Scientist: The target is a DUF6894 family protein from Bradyrhizobium sp. CCGB12, with this sequence: MARHERIRVPLDSREMAMPEPPAPLPVFPGMTFFHFDLYDGNEDHTDEDGNDLPDVPAARRLAIEALGQMIIDAGVKDQHGLKAVTVRDARGEVLRVSANIIVSTP

The starting minibinder has this sequence: MYKLELKSEEEYEELLEVIEDFPDLDEAFISFLLSIVSFLFEQAESGGNATVEVDDDELAEEFGEDPEEFEELWEAIAEVLEEARKG

Predicted complex (target, then binder):
């Protein structure tokens, strides 16, 4: 018995989040454009879109949230090992948060 | 570096209380800790054992104006786990 039509629901990882307001044109010296590159234990995912944020602490908070989501996803995807978020600006790497997931099964 | 692991359901419930009751935690950090605890609980329910090792260099910077609070959180976590394991 095959189901020929599936309800196509978009994977909601990033699409479920409240949309950020469109970034204003960056005209203020206190705003910095940050990129959040993800390492999920197997692949690197380069952030081509980026975010305009006021400071490094704001970027750190977003990086921490992304790391937490990767840890949740690791349980669902059975992808363990090192997870990392690298934050970059125009000058290069700004910070990196990481966690290592170790699983043993009896 | 800090390590989190769960060996019992009692540890899970006590960790949730420590995290949710700890004063003045940043919401992003709370969400991060809850993600770890939820992951560990799901692994234990599946019959596995898991450890999450957290690199603390950048996480401690989130408490930069009050670094003593970061240490107090981890001491509270360690104390709760130690007490639960005596049972």
């Amino acid at each position: 018995m095959a189901r020929h039509e599936r309800i196509r629901v978009p994977l909601d990882s990033r699409e479920m989040a409240m949309p950020e307001p469109p970034a204003p044109l960056p005209v203020f010296p206190g705003m910095t454009f940050f990129h959040f590159d993800l390492y999920d234990g197997n692949e690197d995912h380069t952030d081509e879109d980026g975010n305009d944020l006021p400071d490094v602490p704001a970027a750190r908070r977003l990086a921490i949230e992304a790391l937490g989501q990767m840890i949740i996803d690791a349980g669902v995807k059975d992808q363990h090992g090192l997870k990392a978020v690298t934050v970059r600006d125009a000058r290069g790497e700004v910070l990196r948060v990481s966690a290592n997931i170790i699983v043993s099964t009896p | 570096m800090y390590k989190l692991e769960l060996k019992s359901e009692e540890e899970y419930e006590e960790l949730l209380e420590v995290i949710e009751d700890f004063p003045d935690l940043d919401e992003a950090f709370i969400s991060f800790l809850l993600s770890i605890v939820s992951f560990l609980f799901e692994q234990a329910e599946s019959g596995g054992n898991a450890t999450v090792e957290v690199d603390d260099d950048e996480l401690a910077e989130e408490f930069g104006e009050d670094p003593e609070e970061f240490e107090e959180l981890w001491e509270a976590i360690a104390e709760v786990l130690e007490e639960a394991r005596k049972g």

Colleague: All structures and binding effects here are predictions, not experimental measurements.

Scientist: What does the binder substitution N49T do?

Colleague: It ranks worse than the start. Position 49, in the binder's second strand, makes a backbone hydrogen bond with target S104 as either asparagine or threonine, so the contacts don't explain the decline.

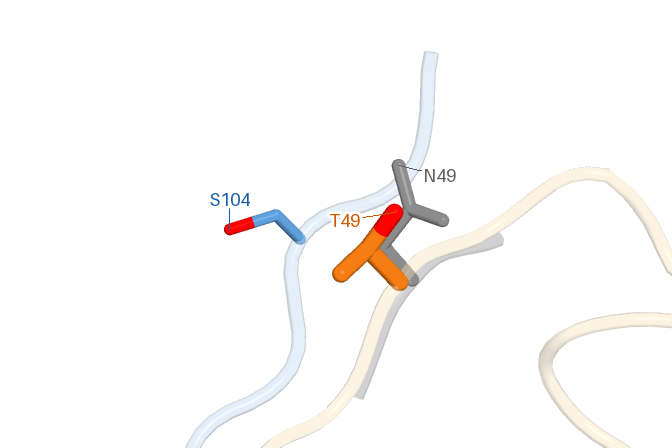
N49T near target S104, with the old binder overlaid on the new pose, the old side chain gray, the new one orange and target residues blue. These views use one predicted model apiece and draw its polar contacts as dashes; a bond that most other predictions lack is treated as absent in the text.

Scientist: What about D26Y, in a binder loop?

Colleague: That mutant is predicted to bind much more weakly. The aspartate rests against target R61, whereas tyrosine only grazes it. A bulky ring may suit this loop poorly compared with a small polar side chain.

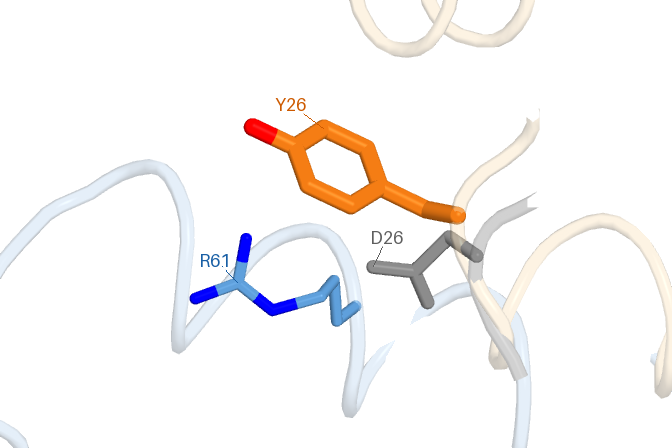
D26Y beside target R61.

Scientist: How do S35P, E58G and E62V fare together?

Colleague: They rank far worse. In the binder's second helix, proline keeps the serine's contacts with target G68 and I72. Binder G58 loses a salt bridge to target R60 and packing against L95 and V97, while binder V62 gives up a salt bridge to target R61 and lies against R60 and I64. Proline could also distort the helix, but the effects can't be separated.

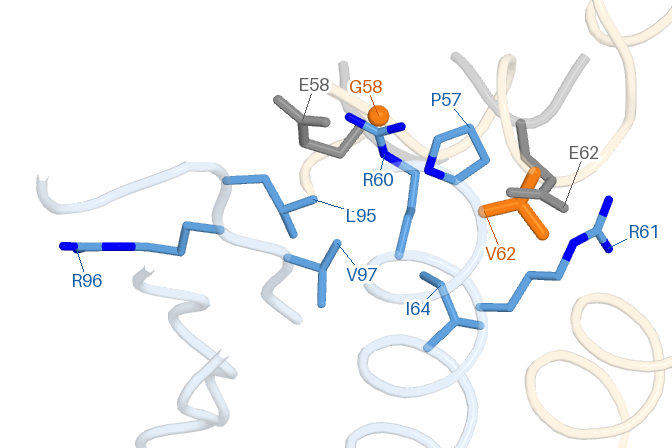
E62V and E58G with target R60, R61, I64, L95 and V97.

Scientist: And F32I, in that same second helix?

Colleague: It is computed to be unfavorable. Phenylalanine spans I64, L67, G68 and I71 on the target helix. Isoleucine keeps the others but loses I71, which suggests that this hydrophobic surface needs the ring's reach.

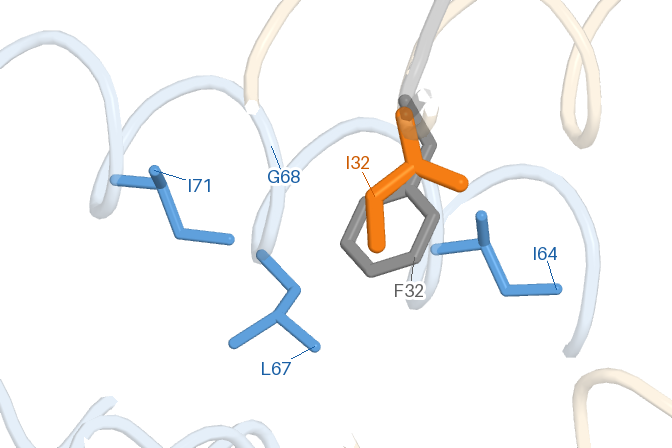
F32I facing target I64, L67, G68 and I71.

Scientist: What happens with E53I, on the binder's second strand?

Colleague: Predicted binding is weaker. The backbone still pairs with target N100, but the glutamate's additional hydrogen bond to N100 disappears, as does its packing against target I102. Isoleucine has no polar group to replace that bond, and a new salt bridge from binder D26 to target R61 apparently doesn't compensate.

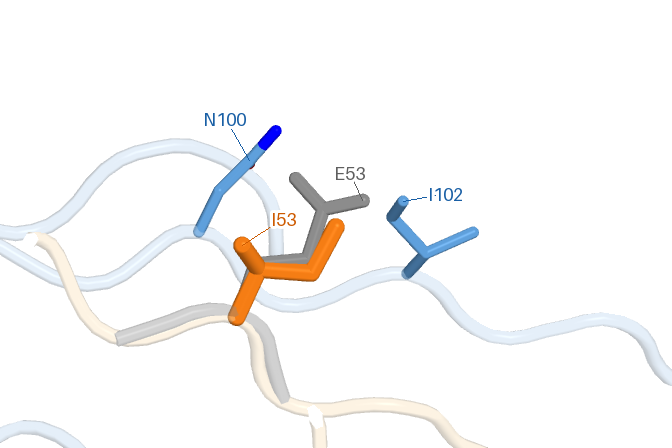
E53I alongside target N100 and I102.

Scientist: How does D26G compare with the running best?

Colleague: It ranks worse, so the starting design stays. Glycine loses the contact with target R61 and makes no lasting replacement. It may also leave the loop too flexible.

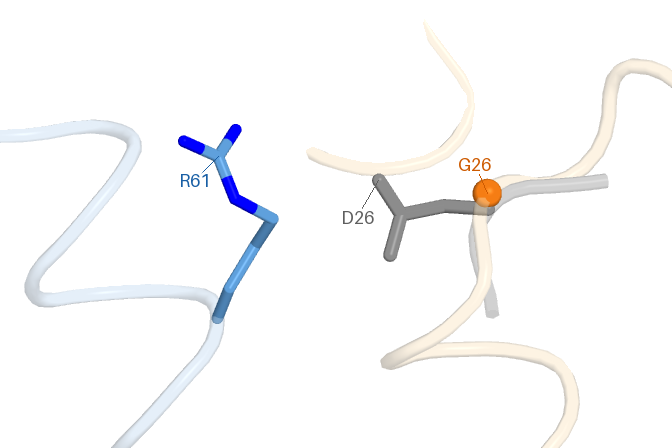
D26G with target R61.

Scientist: What comes of combining S35L, Q43Y and D55Y?

Colleague: The mutant ranks far worse and can't be placed reliably on the target. Originally, binder S35 sits against target G68 and I72, binder Q43 skims target G75 and V103, and binder D55 pairs its backbone with target S98. All the replacements are larger, so crowding is plausible, though none can be singled out.

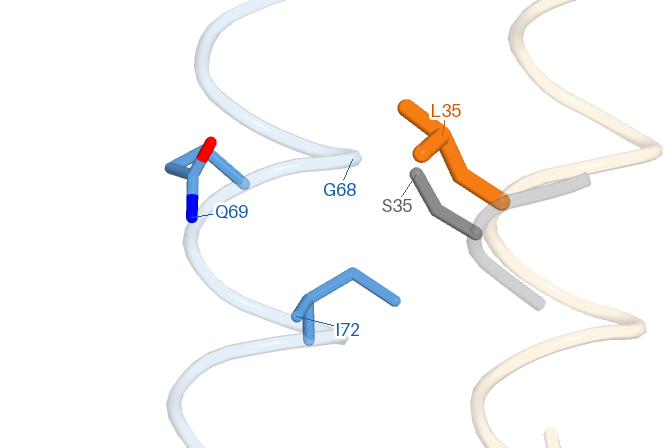
S35L near target G68, Q69 and I72.

Scientist: And F32R with E58R and L59M?

Colleague: That combination is computed to be highly unfavorable, with no dependable bound arrangement. One arginine replaces the ring covering the target's hydrophobic helix face, and the other reverses a charge that paired with target R60. Methionine replaces a leucine touching target I64. Burying a charge and bringing like charges together could both hurt, but that is inference from the old contacts.

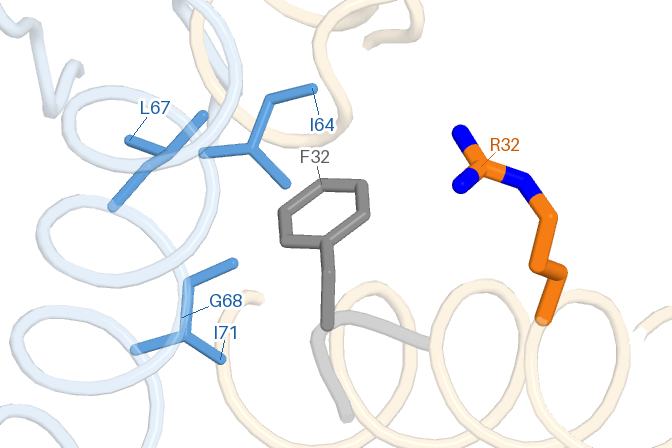
F32R overlaid on the earlier design's pose, with target I64, L67, G68 and I71.

Scientist: What does V52M do in the binder's second strand?

Colleague: It is predicted to bind far more weakly. Valine only brushes target I71, A99, N100 and I101, while methionine presses against I71, A99 and I101. Meanwhile binder I36 loses its packing with target I71, binder E53 its extra hydrogen bond to target N100, and binder E62 its salt bridge to target R61. The longer side chain may wedge into the interface and displace its neighbors.

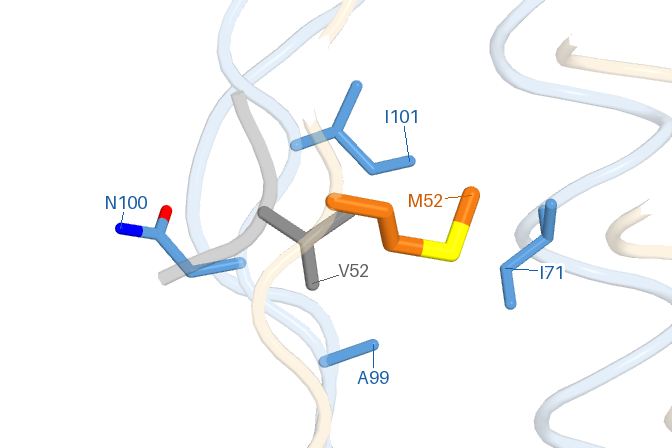
V52M among target I71, A99, N100 and I101.

Scientist: How about F29M, in the second helix?

Colleague: The ranking is essentially unchanged, and the substitution isn't kept. Phenylalanine has only a glancing contact with target I64, and methionine has no persistent one, so this position seems peripheral.

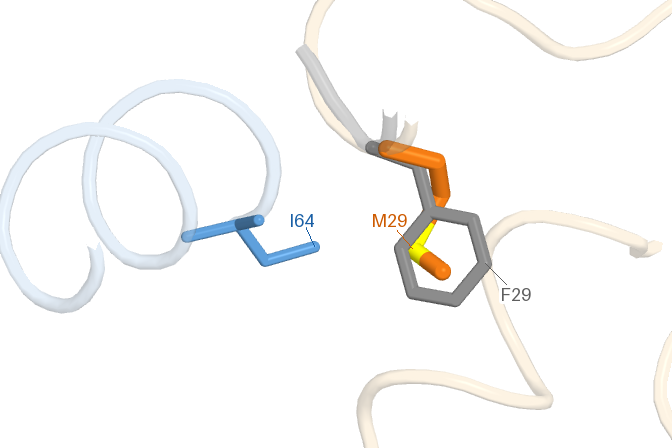
F29M near target I64.

Scientist: What is the result of D26N, T51I and L59A together?

Colleague: This mutant is predicted to bind more tightly and becomes the running best. Binder N26 and A59 let go of target R61 and I64, respectively, while binder I51 keeps the backbone pairing with target I102. Elsewhere, binder A28 shifts from target E65 to I64, and binder E62 gains a backbone hydrogen bond to target R60 and packing against L95. Binder D55 loses its pairing with target S98, and binder E58 its salt bridge to target R60. The interface seems to resettle, but no single substitution can take the credit.

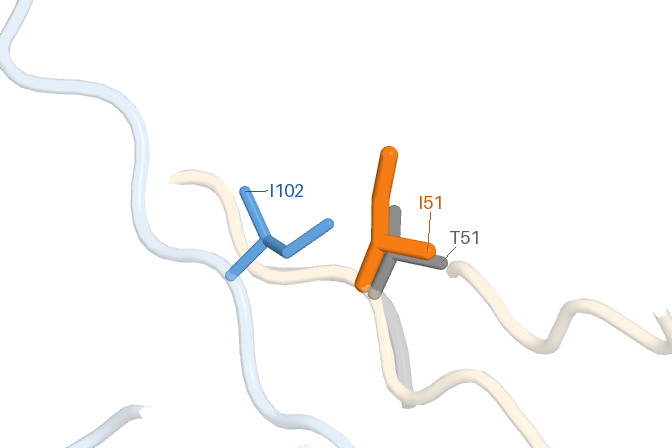
T51I beside target I102.

Scientist: From there, what do I36H, A50Q and I51V do?

Colleague: They rank far worse, and the binder's placement becomes uncertain. Beforehand, binder I36 lightly touches target I71, binder A50 grazes target I102 and V103, and binder I51 pairs with target I102. Polar side chains may be poorly tolerated beside these hydrophobic residues, although the substitutions aren't isolated.

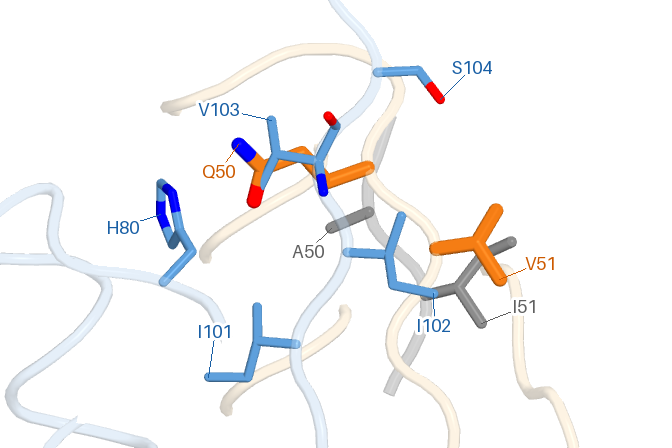
I51V and A50Q overlaid on the earlier design's pose, with target H80 and I101 through S104.

Scientist: And V54I, in the second strand?

Colleague: It is computed to be favorable and is carried forward. Both valine and isoleucine make only marginal contact with target S98 and A99, so the contacts don't account for the gain. The extra carbon might improve packing within the binder.

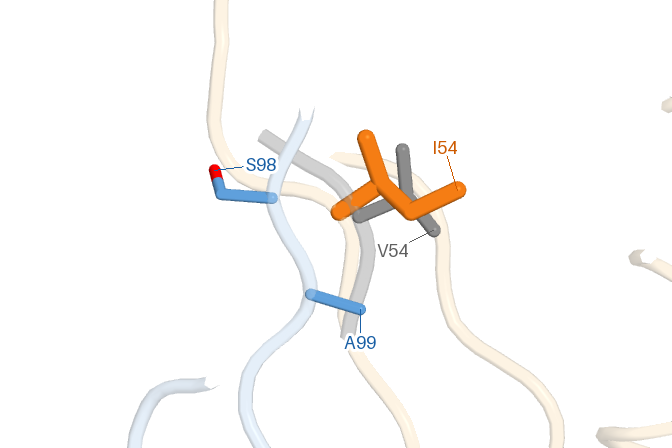
V54I next to target S98 and A99.

Scientist: What about A28I, E61Q and E62Q?

Colleague: Predicted binding is about the same, so the running best stays. Isoleucine keeps the alanine's contacts with target R61 and I64 and adds E65. Binder position 61 remains at the fringe of target R60. Binder Q62 preserves the glutamate's backbone hydrogen bond to target R60, its packing against L95 and its hydrogen bond to the R96 backbone, suggesting that the negative charge is dispensable in this design.

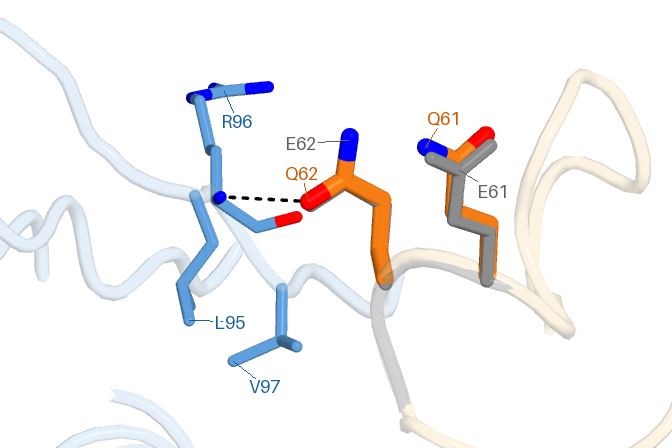
E62Q and E61Q with target L95, R96 and V97.

Scientist: How does the mutant with N49I, E62D and F63L rank?

Colleague: Worse than the running best. Binder I49 still pairs with target S104. In the binder's third helix, D62 keeps the backbone bond to target R60 but loses L95 and R96, and L63 retains target I64 and V97 but loses L67. Shorter reach is a plausible cause, though position 49 may contribute, since N49T alone also ranks worse.

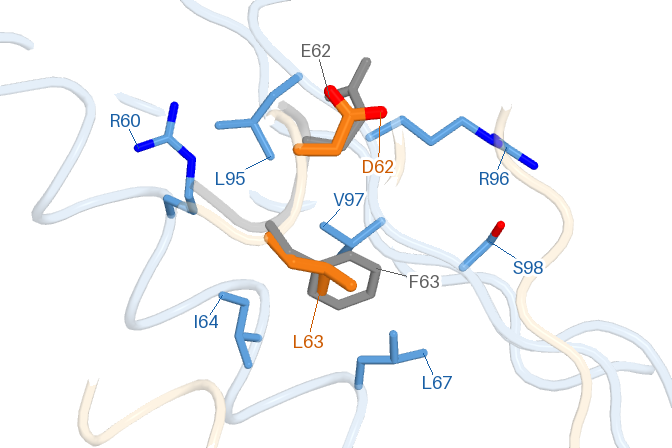
F63L and E62D with target R60, I64, L67, L95, R96 and V97.

Scientist: What does Q43R do in the second helix?

Colleague: It is computed to be unfavorable. Glutamine only skims target G75 and V103, whereas arginine forms a salt bridge with target D78 and packs against V103. Those added contacts leave the decline unexplained.

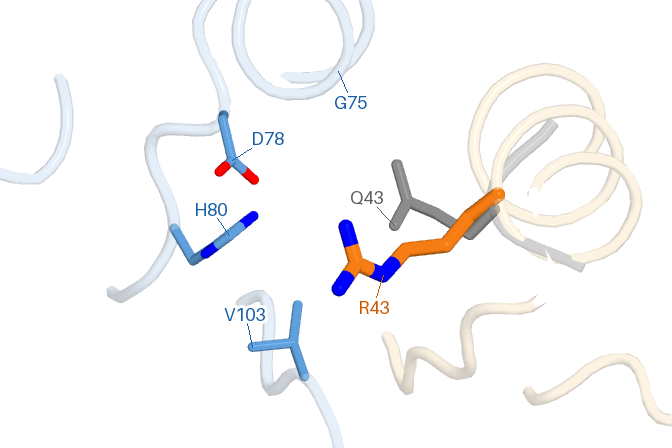
Q43R near target G75, D78, H80 and V103.

Scientist: And G48K, in the loop before the second strand?

Colleague: It ranks better and is kept. Glycine hardly reaches target S104 and P106, while lysine makes a salt bridge with target D78 and lies against V103. Binder N49 also gains contact with target P106. Lysine's hydrocarbon stem and charged tip suit a hydrophobic patch beside an acid. Q43R reaches the same partners, so the position they are approached from probably matters.

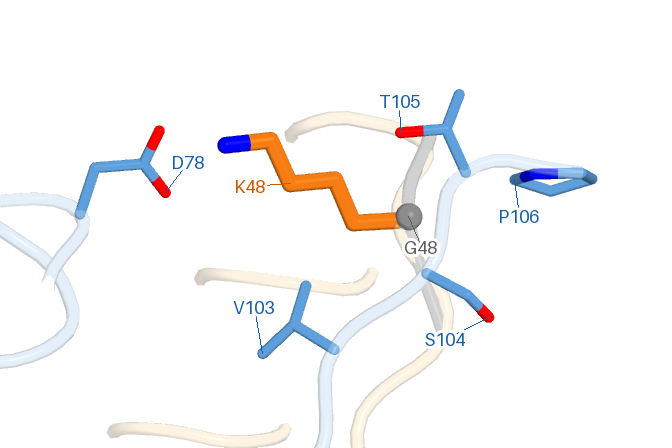
G48K with target D78 and V103 through P106.

Scientist: Which design is best overall?

Colleague: The one carrying D26N, G48K, T51I, V54I and L59A. It ranks far better than the start, and its interface is predicted with confidence. Its sequence is: MYKLELKSEEEYEELLEVIEDFPDLNEAFISFLLSIVSFLFEQAESGKNAIVEIDDDEAAEEFGEDPEEFEELWEAIAEVLEEARKG

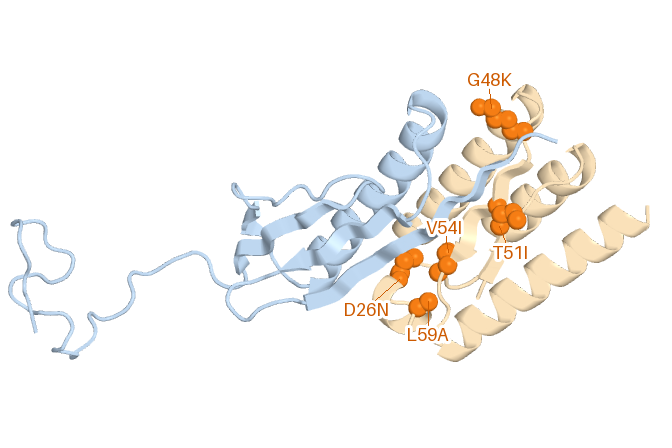
The final complex, with the target pale blue, the binder pale orange and side chains that differ from the start as orange spheres.

Scientist: What does this target want from a binder?

Colleague: The predictions favor a hydrophobic face against the target helix, together with a strand paired to the target's strand. Binder F32, I36 and F39 cover the helix from target I64 to G75, with the small binder S35 opposite target G68. Binder F63 joins target I64 and L67 to V97. The case for an aromatic ring is clearest at binder position 32.

Binder positions 49, 51 and 53 pair through their backbones with target S104, I102 and N100. Side chains still matter there, with asparagine favored at 49 and glutamate at 53. The predictions also favor a binder with valine at 52, isoleucine at 54, lysine at 48 reaching target D78, and a long polar residue at 62, either glutamate or apparently glutamine.

They argue against tyrosine or glycine at binder position 26, methionine at 52 and arginine at 43. Less certainly, because the evidence comes from combined substitutions, they disfavor proline or bulk at 35, charged or polar replacements for the hydrophobic face, and shorter side chains at 62 and 63.